Interviewer: A greasy methionine stands out on one helix of our target, the nicotinamide-nucleotide amidohydrolase PncC from Microbulbifer.

The target reads: MVDHGEITMLAQKLGEELGKRHWFATSAESCTGGAIAAAITTISGASNWFDGSIVSYADRIKHSVLGVDVKDLKQFGAVSEPVARQMACGVLAMMDANLSVAVSGIAGPNGGTEEKPVGTVWIAWAHAEGQEPVQIDARCFHFQGDRATVQAQAVVEAIKGMLAILDDHPV

The 74-residue starting minibinder reads: MIELMELIARFFQSVRGKKTSDGMEEVVKETKKEAEEVLKKIDDESLPVAIEKLKKALKIVDERIEEQRRREAQ

In silico complex, binder last:
């Protein structure tokens, strides 16, 4: 069962911290299917810090909308550090945002391999200010549980990572 | 492609930091120069997508510059 209370609390905090800084956040979602955007849009006043997200489920969309290199999709697969980093950078640019998160993973019940079992999720975060280089970080998670539980855990960790970046940029 | 997406992200942020249409136009000019070098590195398969994204970004900022000029004319 998904703990909506925690997700709502994190989304509320995210909006408060973005609002203080006049920052906009966005997401590029694959395995979460739009669940990050859904969590964000339950918060009253979200339009003051969120414009939209890209659900880039198919590889073609990762390339055509977010600018993920086709060679990296072929070489590393969609669930990989290079692809997640490119998704985060791409959606940051496309949405003209200050902060982005990208999620690409294997929620199951099928699609896992020995090297990337079900529950493997790459999450990347990007942020930019002015003319400074875009900063991008990525982490690989190995979540337990069924498809819905993997997706919910990915939403939680995606929002937590955005909050951690905001903590490094005090008002 | 990542270099182009990074350039576009910086482009939008740099434009936001400008208070005059002349300042915004300087950012556009610099971005076009940088984009020429980035596009040279992009393979033939990705190049149409890269050009499309750059064109859209430039159009968005051109519209912001035109709006800024109207405000300056008051």

How do they meet?

Designer: Binder helices 1 and 3 flank that methionine, the target's M94, while binder R16 and R64 pair with target D96. All structures and outcomes here are computed, not measured. Each mutant is compared with the reference, the best design so far.

Interviewer: What does R16G do in the binder's helix 1?

Designer: Its predicted effect is negative. Arginine forms a salt bridge and a backbone hydrogen bond with target D96, whereas glycine holds no steady contact and may loosen the helix. Binder D43 also loses its salt bridge to target K71.

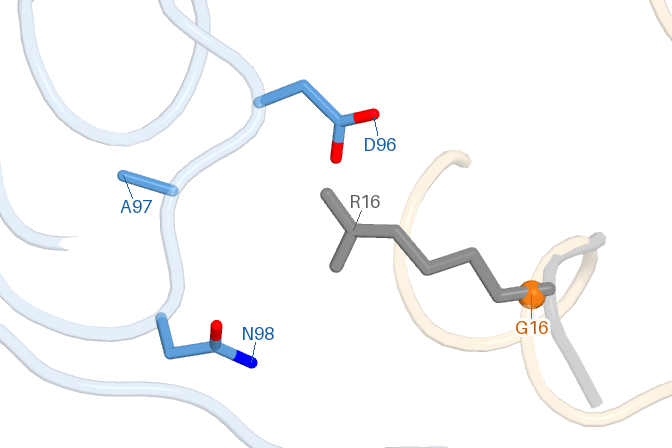
R16G near target D96, A97 and N98, with the old side chain gray, the new one orange and target residues blue. Throughout, dashed lines are the polar contacts of just the one model drawn; the text follows the consensus of the predictions, so the two can differ.

Interviewer: And S14Y, in the same helix?

Designer: Strongly negative, the prediction says. Serine only grazes target G130 and Q131, yet with tyrosine the binder has no reliable placement. The contacts don't reveal why.

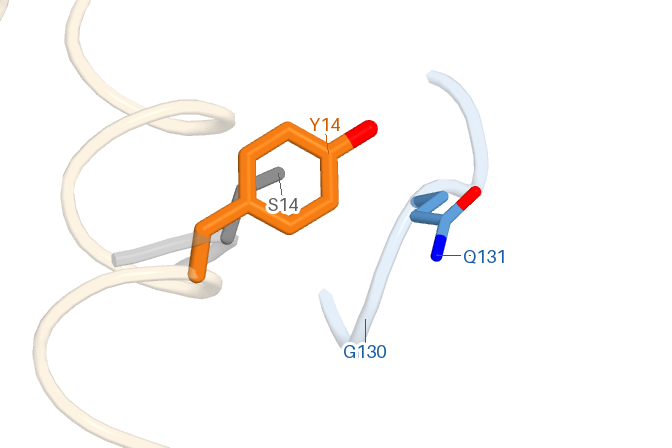
S14Y beside target G130 and Q131.

Interviewer: What about F12Y with Q13E?

Designer: Together they have a negative predicted effect. Either ring at position 12 rests against target D96. Position 13 trades a hydrogen bond to the target's A97 backbone for one to N98, and the D43 salt bridge disappears. Glutamate may sit poorly near acidic target E129, but neither replacement can be singled out.

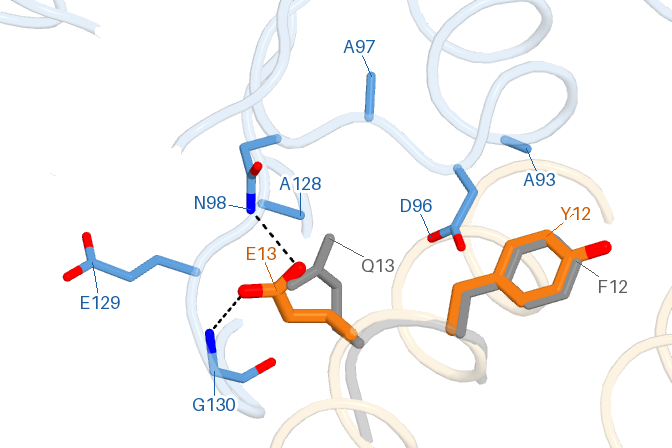
F12Y and Q13E near target D96, A97, N98 and E129.

Interviewer: Suppose Q13R is paired with K59E, in helix 3.

Designer: The predicted effect is positive, and this mutant becomes the reference. Arginine gives up the A97 bond, lies along target A128 and E129, and hydrogen-bonds to the backbone of G130 and E132. Position 59 has no steady target contact either way. This mutant alone can't apportion the credit.

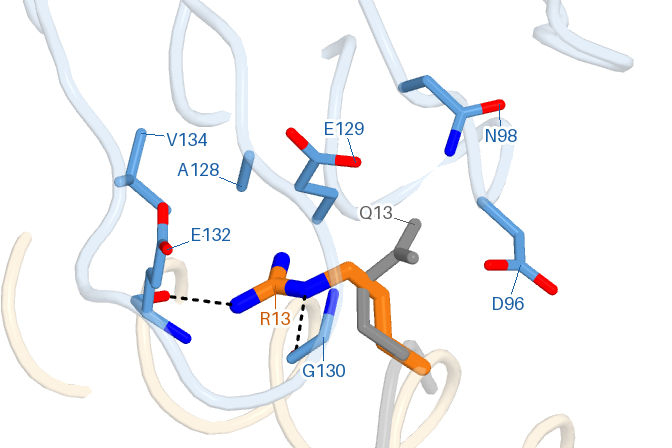
Q13R beside target A128, E129, G130 and E132.

Interviewer: How does R16N fare?

Designer: It comes out neutral, so R16 stays. Asparagine swaps the salt bridge with target D96 for a hydrogen bond, suggesting that a polar partner suffices without the charge.

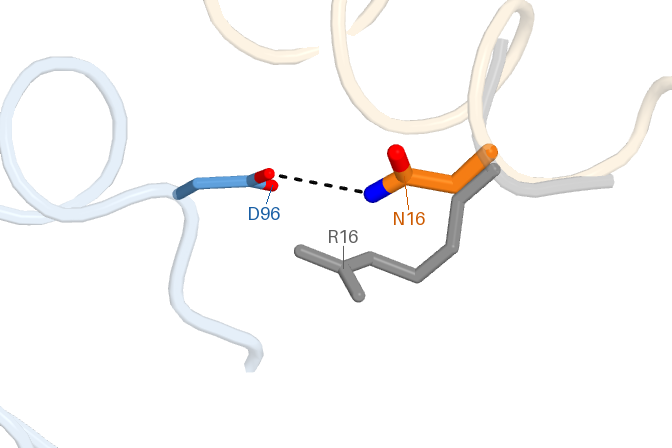
R16N next to target D96.

Interviewer: What if R13Q restores the glutamine?

Designer: The predicted effect is negligible. Glutamine regains the target's A97 backbone in place of arginine's bonds to G130 and E132. The reference keeps R13, but the earlier gain now seems to come mainly from K59E.

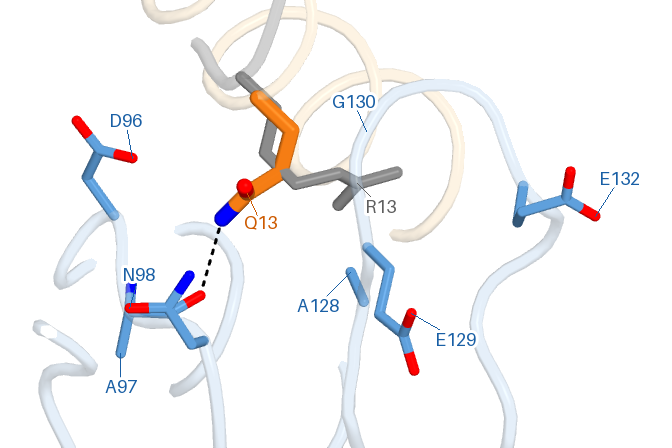
R13Q near target A97, A128, G130 and E132.

Interviewer: What happens with K53Q in helix 3?

Designer: Essentially no change is predicted. Like lysine, glutamine hydrogen-bonds to the backbone of target S64 and V65 and touches M94, though it stops packing against V65. The charge looks dispensable, but K53 remains.

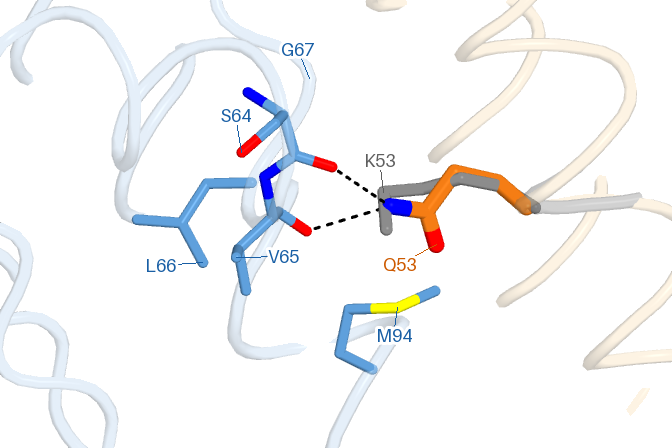
K53Q facing target S64, V65 and M94.

Interviewer: And K55E, further along?

Designer: A positive predicted effect makes it the new reference. Neither side chain steadily touches the target, so contacts don't explain this. As with K59E, a better charge balance within the binder is one possibility.

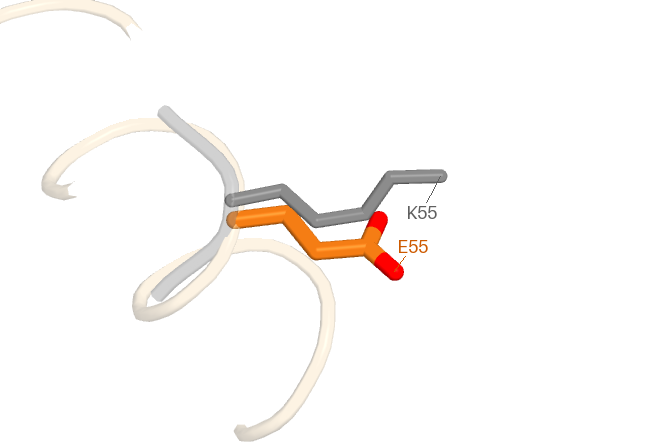
K55E, with no target residue close enough to be drawn.

Interviewer: Take M1H, at the binder's tip, with R13N.

Designer: For that pair, the predicted effect is strongly negative. Histidine keeps methionine's contacts with target G67 and D69 and adds hydrogen bonds. Asparagine retains only a touch on target G130, and binder M5 leaves target A93. Either replacement could be responsible.

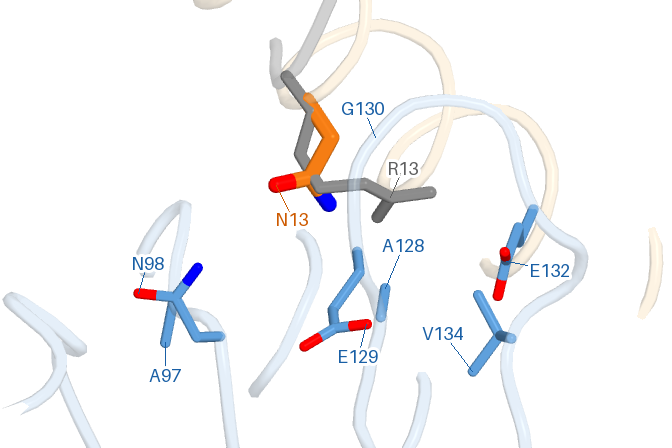
R13N near target A128, E129, G130 and E132.

Interviewer: What does A9L do, midway along helix 1?

Designer: The effect is predicted to be negative. Alanine sits against target A93, and leucine also reaches L92 and D96. However, binder E6 loses target C89 and binder I8 loses A93, so the extra bulk probably shifts the helix.

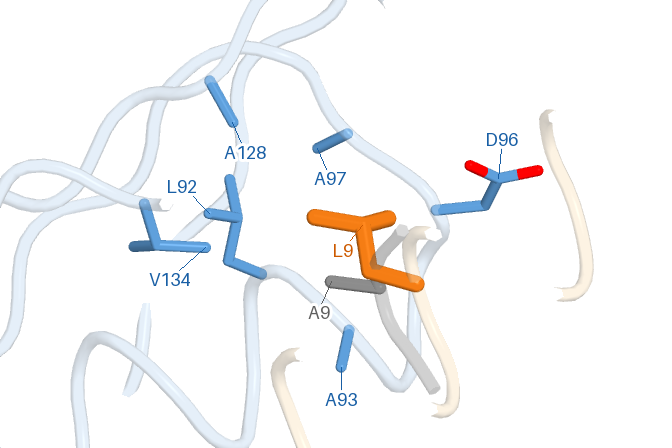
A9L against target L92, A93 and D96.

Interviewer: And A9W?

Designer: Negative as well, in the prediction. Tryptophan spreads over target L92, A93, A128 and V134 and bonds to the A97 backbone. Again I8 loses A93, and binder R13 turns toward target D96. Both results suggest that a small residue seats this helix better, so A9 stays.

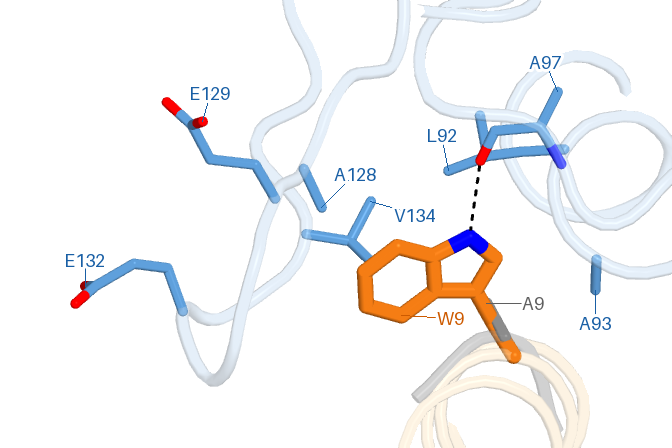
A9W among target L92, A93, A128 and V134.

Interviewer: What about K53L?

Designer: Here the predicted effect is positive, and leucine joins the reference. It gives up lysine's backbone hydrogen bonds but still packs against target V65 and M94, while binder I8 and K56 now reach M94 too. This greasy patch plausibly suits a hydrocarbon side chain better than lysine or glutamine.

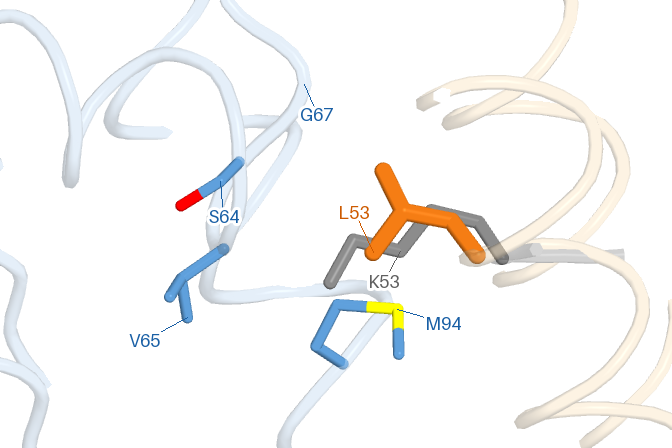
K53L against target V65 and M94.

Interviewer: Back in helix 1, how does R10T do?

Designer: Its predicted effect is neutral, and it isn't kept. Arginine merely brushes target Q131 and threonine makes no lasting contact, so there seems little to lose.

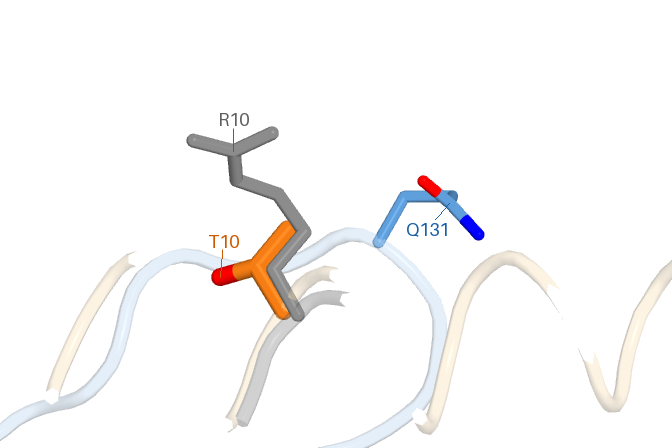
R10T near target Q131.

Interviewer: And R13N by itself?

Designer: The prediction barely moves, so R13 stays. Asparagine touches target A128 and G130 without arginine's backbone bonds. That points to M1H as the problem in the earlier pair, although the reference has since changed.

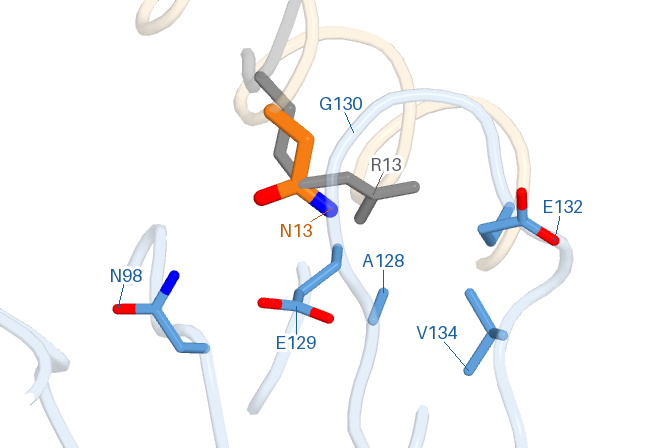
R13N beside target A128, G130 and E132.

Interviewer: What comes of R16Y?

Designer: A negative predicted effect. Tyrosine leans on target D96 without a polar bond, and binder R64 loses its own salt bridge there. Arginine and asparagine both bond to D96 while glycine and tyrosine don't, which may explain the pattern.

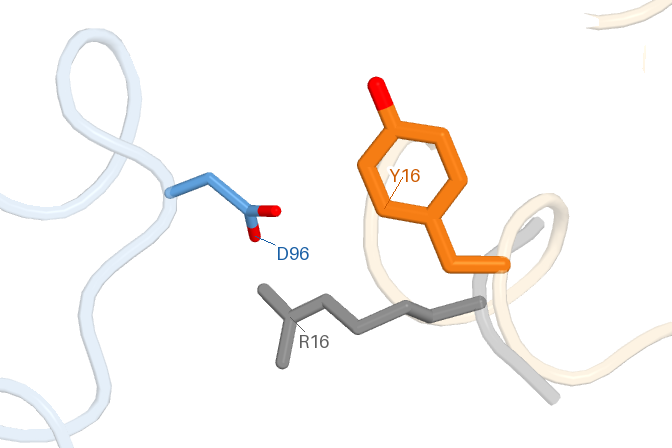
R16Y next to target D96.

Interviewer: How about S46N, at the start of helix 3?

Designer: The predicted effect is positive, so the reference takes it. Serine hardly reaches target H63, D69 and V70. Asparagine packs against D69 and hydrogen-bonds to it and to the V70 backbone. The longer amide apparently bridges the gap.

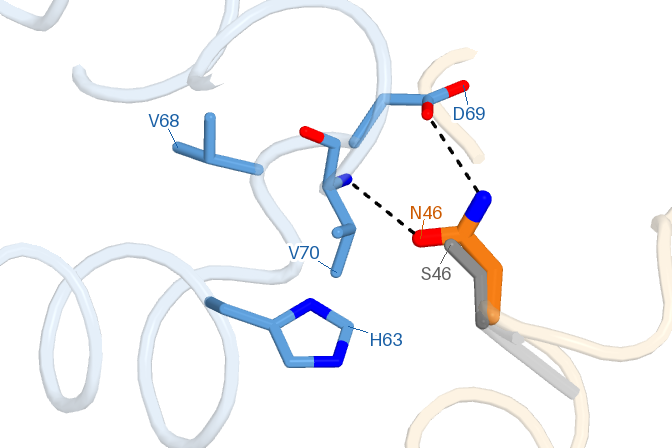
S46N beside target H63, D69 and V70.

Interviewer: And S14R?

Designer: It is neutral in the prediction, and serine stays. In this reference, serine hydrogen-bonds to target Q131, which arginine only skims. That bond seems optional, and length alone is unlikely to explain tyrosine's result.

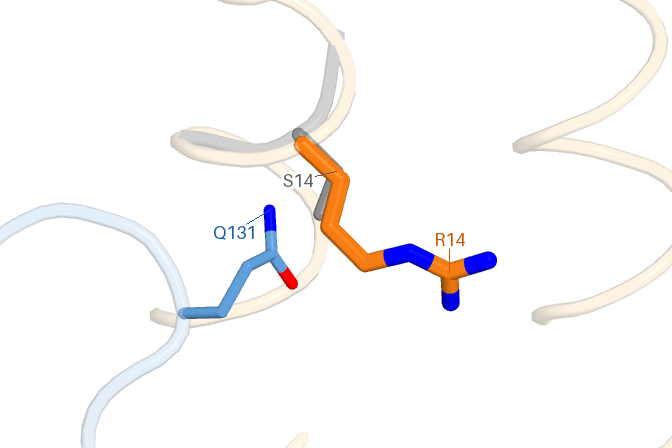
S14R near target Q131.

Interviewer: Which design comes out best overall?

Designer: The one carrying Q13R, S46N, K53L, K55E and K59E. It is predicted to be far better than the start, with a confidently modelled interface.

Its sequence is: MIELMELIARFFRSVRGKKTSDGMEEVVKETKKEAEEVLKKIDDENLPVAIELLEKALEIVDERIEEQRRREAQ

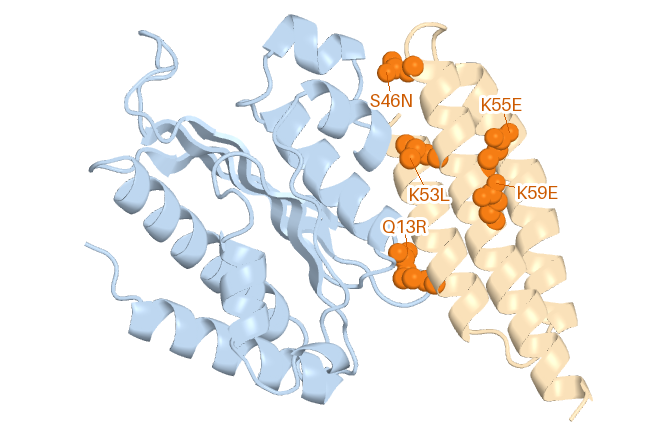
The whole final complex, with the target pale blue, the binder pale orange and side chains that differ from the start as orange spheres.

Interviewer: So what does this target want from a binder?

Designer: The predictions favor hydrophobic side chains over target V65, A93 and M94, supplied by binder M5, I8, F12 and L53, with a small alanine at position 9. Around that core, they favor polar partners for the target's aspartates: arginine or asparagine at 16 for D96, and asparagine at 46 for D69. Position 13 accepts arginine, glutamine or asparagine. Away from the interface, glutamate is preferred to lysine at 55 and probably 59.

They disfavor bulk at 9, tyrosine at 14, glycine or tyrosine at 16, F12Y combined with Q13E, and probably histidine at 1. Extra contacts from one side chain seem to count for little when they unseat its neighbors.